Target, thiamine biosynthesis protein ThiS from Gammaproteobacteria: MATVAQIYINGESQQLESNVTLAHLLNELGLAGKRLAVELNQEIVPRSTYAEVVLEADDRIEIVQAIGGG

Starting nanobody, numbered sequentially along the chain: QVQLVETGGGLVQAGGSLRLSCAASGNIDNPNRWGWYRQAPGKQRELVAAITNTGRTIYADSVQGRFTISRDNAKNAVYLQMNSLTPEDTAVYFCNATYYVLEGILKSYKYWGQGTQVTVSS

Predicted starting complex, target first:
């Protein structure tokens, strides 16, 4: 079992512990509670599933701010 | 700009201990992630340990159980306690701080110290 996995966040690599969820990652990025659009490997991730998505090596995550909901 | 200052390197005999420190200067928030990396002659820089803003830690297999990373948010600093050192731990150790800012898209800002030499003699 790998203890460290490399992933990509908006094109930049980062090493993470194996079995980190997307929800946990977003919290550590300072993004908990923010309005976001998140793609994992070019597919939109619904916010309701963040805690169920386990990140794997070479995953590519794109994160953008959701605008207009003032 | 953020400046990172590493201290605590030096020469130590095998089996010994060292404590590395790194602090961010300036009027800036704590980073989202601190990291310690090392580079031995002829090798690529490798992750040694990291600690997140939630306190979660990550260690390279080669240092697990011997090294401990910790952070002090009041001092905007990170530490690496290195125990049971072996000559294979000889390297320049670099402190890294990563900040994430959401500005339409997520941007990362990564800062590196200049490195501190750790030499473990047999």
């Amino acid at each position: 079992m790998a203890t460290v996995a490399q992933i990509y966040i908006n094109g930049e690599s980062q090493q993470l512990e194996s079995n980190v969820t997307l929800a946990h990652l977003l919290n550590e990025l300072g993004l908990a509670g923010k309005r976001l659009a998140v793609e994992l490997n070019q597919e939109i991730v619904p916010r309701s599933t963040y805690a169920e998505v386990v990140l794997e090596a070479d995953d590519r995550i794109e994160i953008v701010q959701a605008i207009g909901g003032g | 700009q953020v400046q990172l200052v590493e201290t605590g390197g030096g020469l130590v005999q095998a089996g010994g201990s060292l404590r590395l420190s790194c602090a961010a200067s300036g009027n800036i928030d704590n980073p989202n992630r601190w990291g310690w990396y090392r580079q031995a002659p002829g090798k690529q820089r490798e992750l040694v340990a990291a600690i997140t803003n939630t306190g979660r830690t990550i260690y390279a297999d080669s240092v697990q159980g011997r090294f401990t990373i910790s952070r002090d948010n009041a001092k905007n600093a990170v530490y690496l306690q290195m125990n049971s050192l072996t000559p294979e731990d000889t390297a320049v150790y670099f402190c890294n701080a990563t900040y994430y800012v959401l500005e339409g898209i997520l941007k990362s800002y990564k800062y590196w110290g200049q490195g501190t030499q750790v030499t473990v003699s047999s």

All structures and changes in binding below came from prediction, not from measurement.

## R33P and K110Y

Predicted binding to the target under R33P and K110Y was severely impaired. In the parent sequence, R33 in CDR1 lay against target Q14 and hydrogen-bonded to the backbone of target Q15, while K110 in CDR3 bonded to the backbone of target S13. The mutant could not be placed with confidence. Removing these long hydrogen-bond donors may have released that target strand, and the pair was dropped.

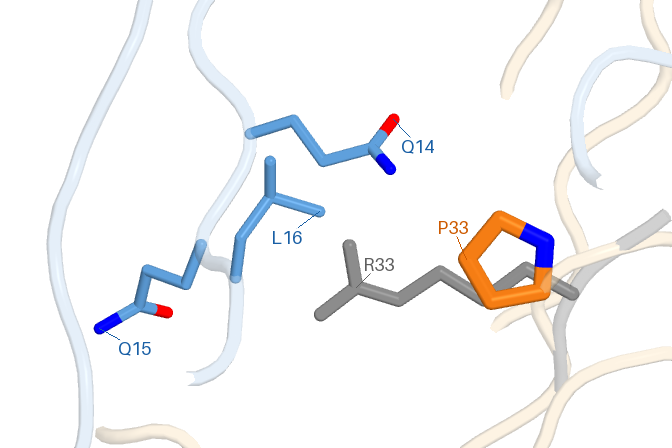
R33P laid onto the parent's pose near target Q14, Q15 and L16, with the old side chain gray, the new one orange and target residues blue. These views use one predicted model apiece and draw its polar contacts as dashes; only those that persist from model to model count as bonds in the text.

## T54A

For T54A, computed binding to the target was steady. T54 in CDR2 had touched and hydrogen-bonded to E28 on the target's helix. Alanine kept only the touch, suggesting that the hydroxyl was dispensable. The parent sequence stayed unchanged.

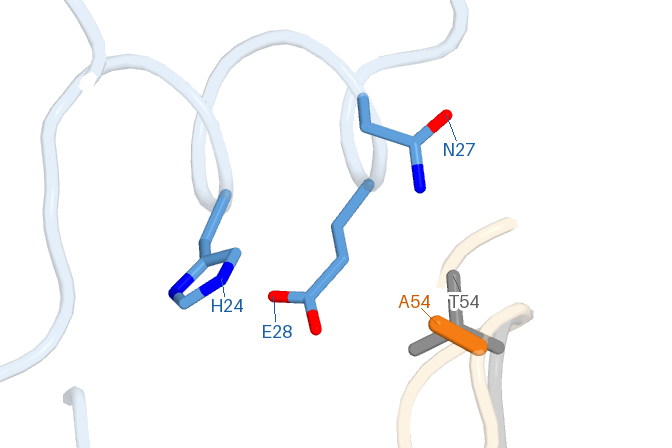
T54A beside target H24, N27 and E28.

## G104R

The G104R substitution was about neutral with respect to predicted affinity. In CDR3, arginine retained glycine's main-chain pairing with target Q65, although a further hydrogen bond to that residue disappeared. The position seemed able to accept a long side chain while the backbones stayed paired. The mutation was not kept.

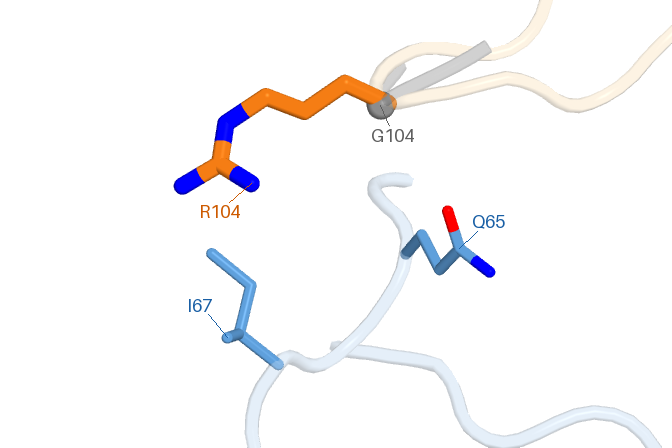
G104R beside target Q65 and I67.

## T54V and L102V

Modelled binding under T54V and L102V was impaired, and the pair was set aside. V54 touched target E28 without hydrogen-bonding to it. In CDR3, L102 had rested against target L31, L36 and Q65, and the shorter valine no longer reached L36. Binder T52 also lost its bond to E28, while binder I58 gained contact with target V4. Since T54A had been tolerated, the shortened 102 was the likelier cause.

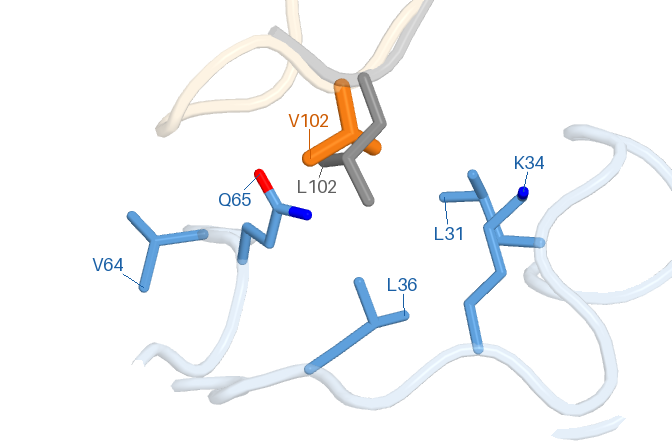
L102V among target L31, K34, L36, V64 and Q65.

## T54V and V101I

For T54V with V101I, predicted binding was higher, and this mutant became the parent sequence. Valine again traded the hydrogen bond to target E28 for simple contact, and CDR3 position 101 had no lasting contact with the target before or after. The contacts did not explain the gain, and neither mutation could be credited alone.

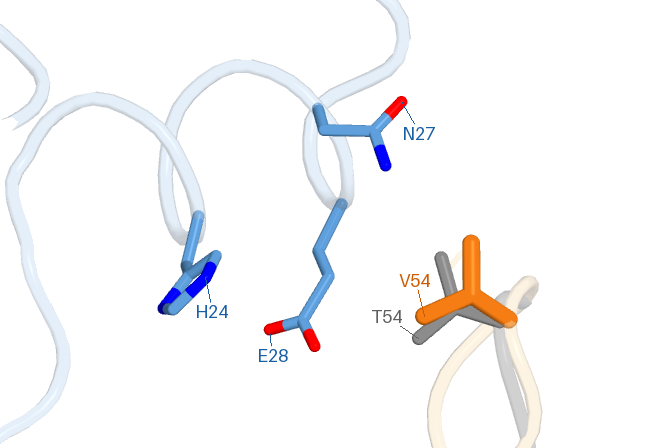
T54V beside target H24, N27 and E28.

## I58V and L102N

Together, I58V and L102N greatly reduced predicted affinity and were discarded. I58 in CDR2 had covered target V4, L16 and E17, while L102 met target L31, L36 and Q65. No reliable complex emerged for the mutant. Shortening one hydrophobic side chain and making the other polar plausibly weakened the packing at separate sites.

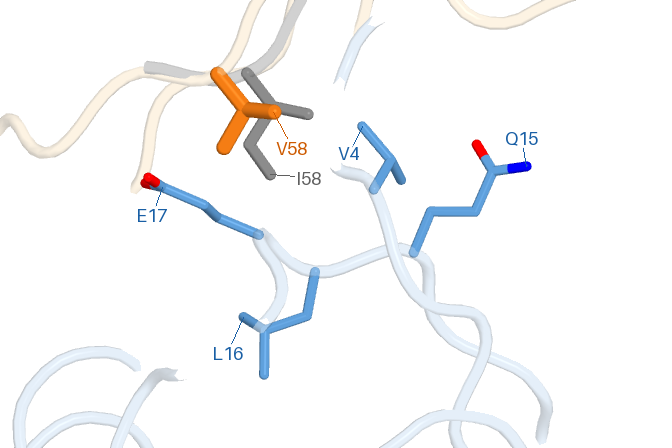
I58V near target V4, Q15, L16 and E17.

## N53D and I58M

Computed binding under N53D and I58M was strongly impaired, with no dependable pose, so the parent sequence stood. N53 in CDR2 had touched target E28 and hydrogen-bonded to its backbone. Aspartate lacks the amide donor and would bring negative charge next to that glutamate. Flexible methionine might also have fitted target V4, L16 and E17 less well than isoleucine, but the effects could not be separated.

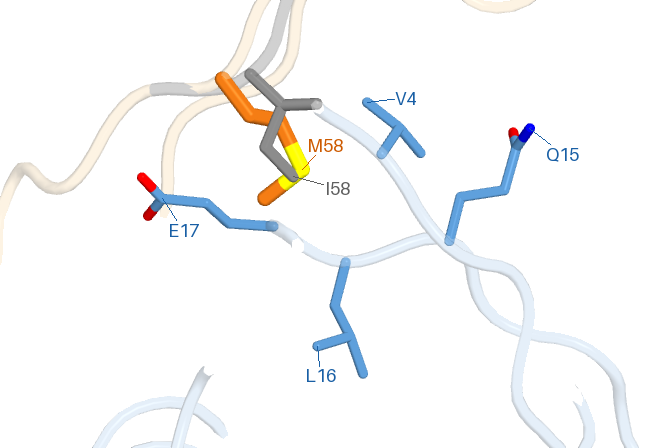
I58M near target V4, Q15, L16 and E17.

## L102F

For L102F, predicted binding was much lower, and leucine was retained. Phenylalanine kept the contacts with target L31, L36 and Q65 and extended to K34 and V64, yet binder N32 lost its hydrogen bond to the backbone of target E28. The ring may have been too bulky, shifting the neighbouring loop. Touching more of the target did not make a better design.

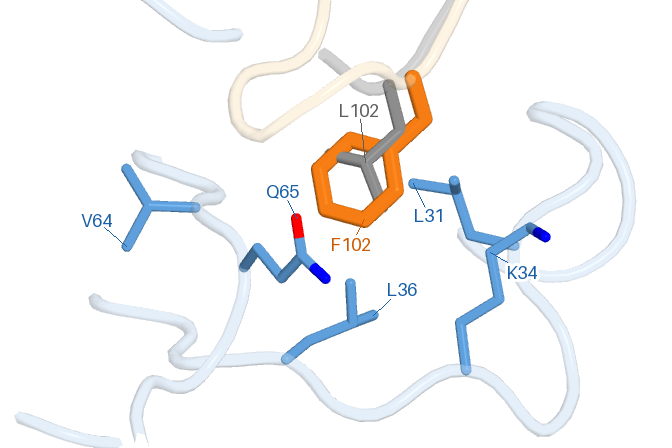
L102F among target L31, K34, L36, V64 and Q65.

## N32D

The N32D substitution reduced modelled affinity and was not adopted. N32 in CDR1 had hydrogen-bonded to the backbone of target E28, whereas aspartate only grazed E28, L29 and G30. Carbonyls at the end of a helix suit a donor such as asparagine, so a similarly sized but negatively charged acceptor was probably a poor match.

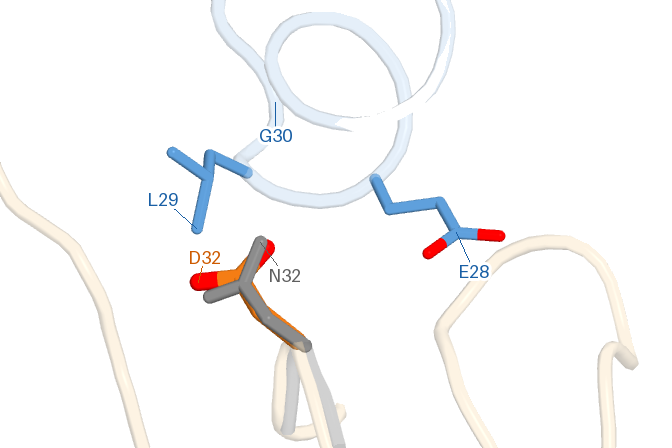
N32D beside target E28, L29 and G30.

## N30S and I105T

Predicted binding under N30S and I105T was improved, and both mutations entered the parent sequence. CDR1 position 30 made no persistent target contact in either form. In CDR3, I105 had touched target N10 and V64, and threonine kept only V64. Farther away, binder L47 met target V4, and the backbone of binder Y59 and the side chain of D61 hydrogen-bonded to target T3. A small shift in the pose may have helped, though which mutation drove it was unclear.

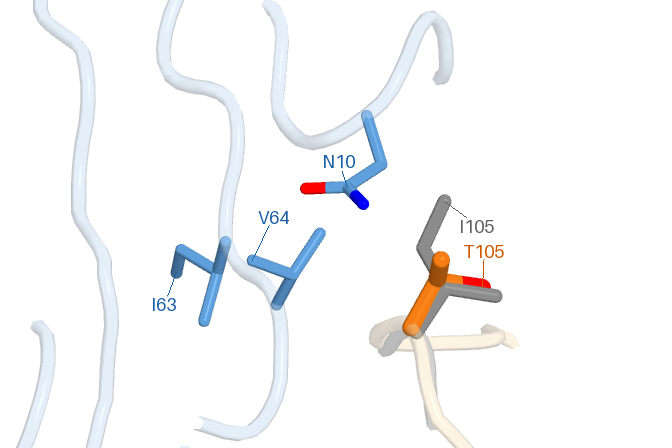
I105T near target N10, I63 and V64.

## V54P and L106N

For V54P with L106N, computed binding was far lower, and neither was kept. V54 had leaned on target E28. L106 in CDR3 had nestled against target L31 and I63 while pairing its backbone with that of I63. The mutant's placement was uncertain. A polar amide would suit that hydrophobic patch poorly, and proline could also have distorted CDR2.

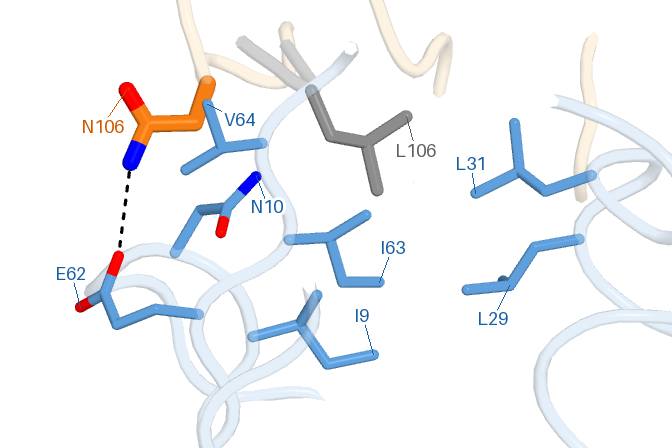
L106N near target I9, N10, L29, L31, E62, I63 and V64.

## E103G

The E103G substitution reduced predicted affinity and was dropped. Neither residue at this CDR3 position held a steady contact with the target, but its neighbours changed. Binder L102 lost target L36 and binder G104 lost a hydrogen bond to target Q65, while the backbone of binder L106 gained one to target N10. Glycine may have loosened the loop that presented these residues.

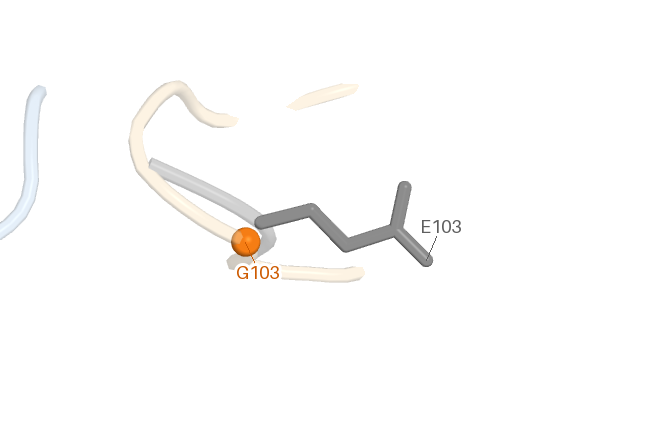
E103G, with no target residue close enough to be drawn.

## Y59I and Y100T

Modelled binding under Y59I and Y100T was heavily impaired, leaving the parent sequence in place. Y59 in CDR2 had bonded to target T3 through its backbone, which isoleucine could in principle also do. Y100 in CDR3 had hydrogen-bonded to target Q14 and rested on L29, a span probably too long for threonine. That made Y100T the stronger suspect, but no trustworthy pose was available to confirm it.

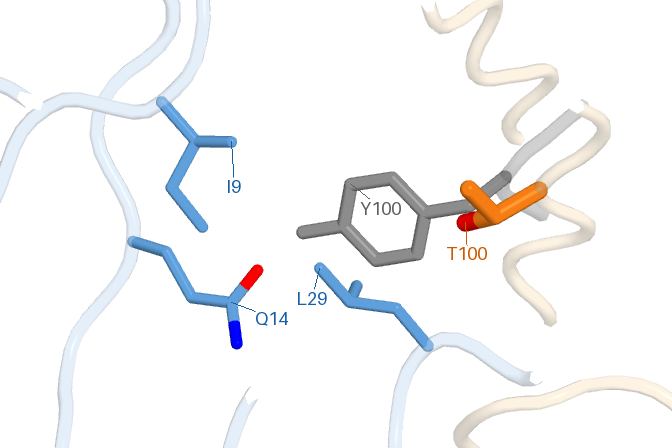
Y100T near target I9, Q14 and L29.

## T52R and G104F

For T52R with G104F, predicted binding was much lower, and the pair was discarded. T52 in CDR2 had touched and hydrogen-bonded to target E28, and G104 had paired with the backbone of target Q65. The mutant found no convincing position on the target. Although arginine complements glutamate in charge, it may not have fitted the space of a threonine. Position 104 had tolerated arginine, but phenylalanine could still have contributed.

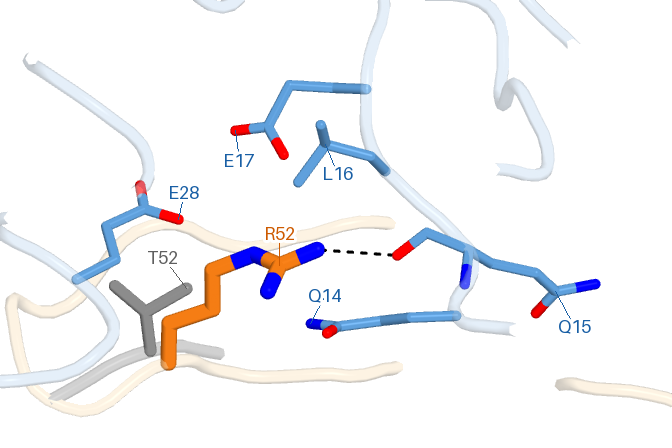
T52R near target Q14, Q15, L16, E17 and E28.

## G104P and S108N

The G104P and S108N substitutions sharply reduced computed affinity and were not carried forward. S108 in CDR3 had only brushed target E12, whereas G104 had hydrogen-bonded to target Q65 through its main chain. Proline lacks a backbone NH and restricts the chain, so it may have disrupted the pairing that arginine preserved. This remained an inference, as the mutant's pose was unresolved.

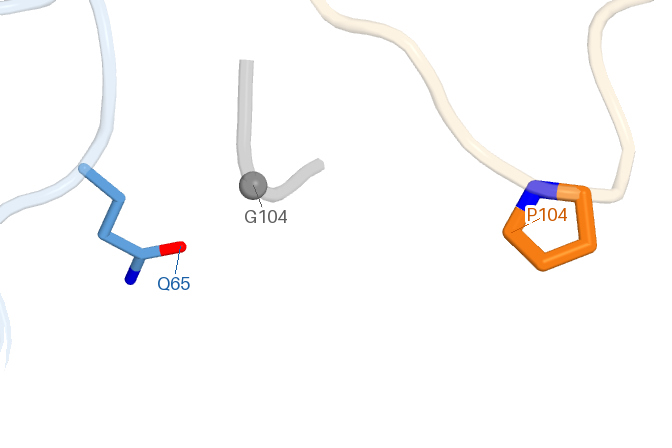
G104P laid onto the parent's pose beside target Q65.

## W34M

Predicted binding under W34M was improved, and the mutant became the parent sequence. Neither tryptophan nor methionine at this CDR1 position made sustained contact with the target. Binder R56 gained contact with target H24, while binder T52 lost its hydrogen bond to target E28, N53 its packing against E28, and L102 its contact with target L36. These changes did not readily explain the gain, which may have come from how the loops settled around a smaller residue.

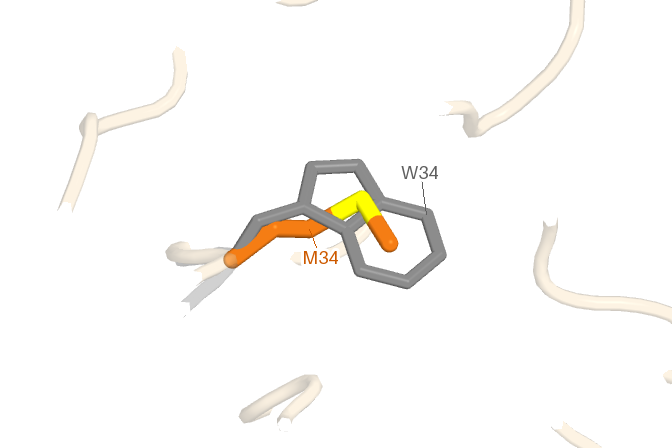
W34M, with no target residue near enough to be drawn.

## Y100W and S108E

For Y100W with S108E, modelled binding was far lower, and neither was adopted. Tryptophan lay against target Q14 and L29 but lacked tyrosine's hydrogen bond to Q14. E108 bonded to Q14 instead, while placing a negative charge near target E12, which serine had merely skimmed. Binder R33 lost its hold on Q14, and binder L106 its backbone pairing with target I63. Both ring bulk and charge repulsion could have contributed.

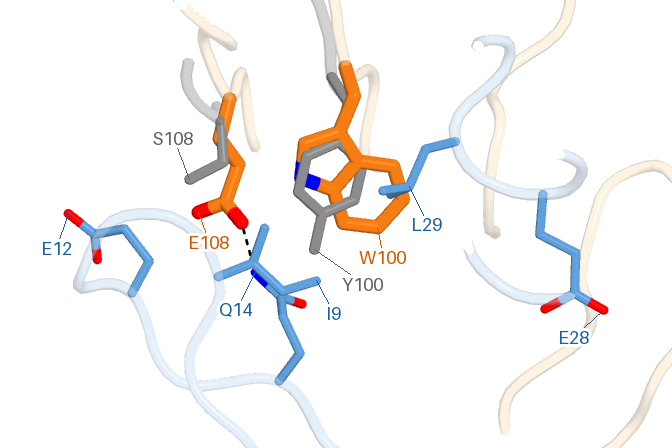
Y100W and S108E among target I9, E12, Q14, E28 and L29.

## Y59V and Y100F

The Y59V and Y100F substitutions reduced predicted affinity and were not kept. V59 made a backbone hydrogen bond to target T3, where tyrosine had by then only lightly touched T3 and V4. F100 contacted target Q14 and L29 but had no hydroxyl to bond with Q14, and binder R33 again lost that residue. New contacts from binder L106 to target L29 and binder S108 to target E12 did not compensate. The tyrosine hydroxyl at 100 may have helped hold Q14 in place for R33.

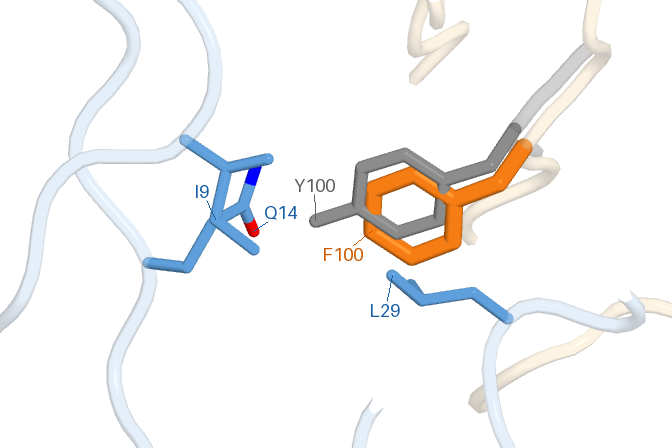
Y100F near target I9, Q14 and L29.

## L106A

Computed binding under L106A was severely impaired, and the mutant had no credible pose. Alanine could in principle still pair with the backbone of target I63, but could not fill leucine's space against target L31 and I63. As the only mutation here, it pointed to the hydrophobic side chain itself as important. Leucine was retained.

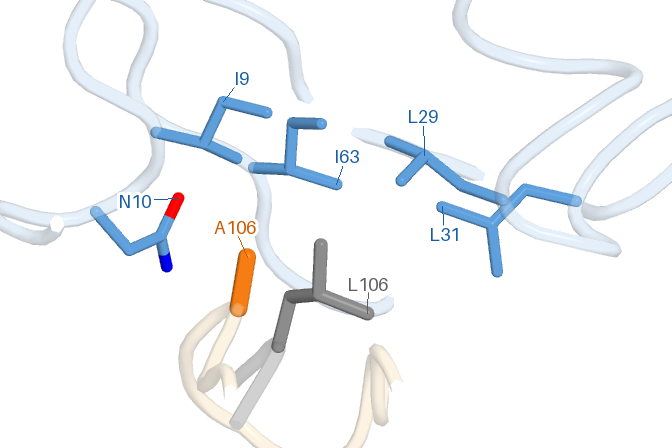
L106A laid onto the parent's pose near target I9, N10, L29, L31 and I63.

## The final design and what the target favored

The best design carried N30S, W34M, T54V, V101I and I105T. It was predicted to bind far better than the starting nanobody, with moderate confidence in the modelled interface.

Final sequence: QVQLVETGGGLVQAGGSLRLSCAASGNIDSPNRMGWYRQAPGKQRELVAAITNVGRTIYADSVQGRFTISRDNAKNAVYLQMNSLTPEDTAVYFCNATYYILEGTLKSYKYWGQGTQVTVSS

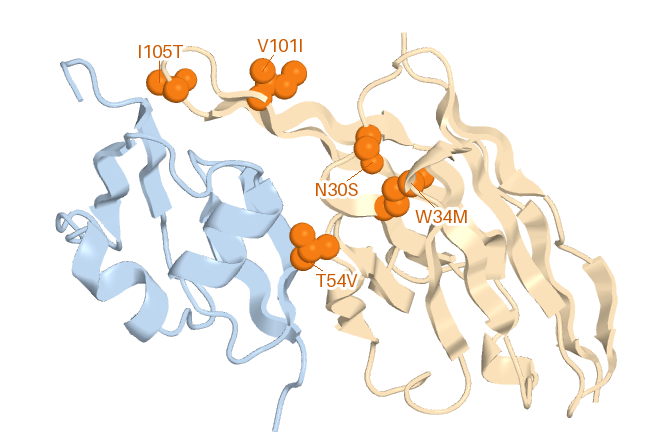
The whole final complex, with the target pale blue, the binder pale orange and side chains that differ from the start shown as orange spheres.

The predictions favored a CDR3 that paired its backbone with the target's strand, binder 104 with Q65 and binder 106 with I63, and set leucines at 102 and 106 against the patch around target L31. Tyrosine suited binder 100, offering a ring for target L29 and a hydroxyl for Q14.

Around target E28, they favored a neutral donor at binder 32 and a small residue at 54, where no hydroxyl was needed. Binder R56 formed salt bridges with target E17 and E28, though it was never varied. Binder R33, I58 and K110 held the target's S13 to E17 stretch and appeared worth keeping, on the weaker evidence of paired mutations. The gains came with mutations that mostly lay outside direct contact, notably methionine at 34.

The predictions argued against shrinking L106, enlarging L102 or putting glycine at 103. Mutants with a smaller residue at 102, a proline in the contacting loops, or a new acidic side chain near target E12 or E28 also fared poorly, although most of these carried a second mutation.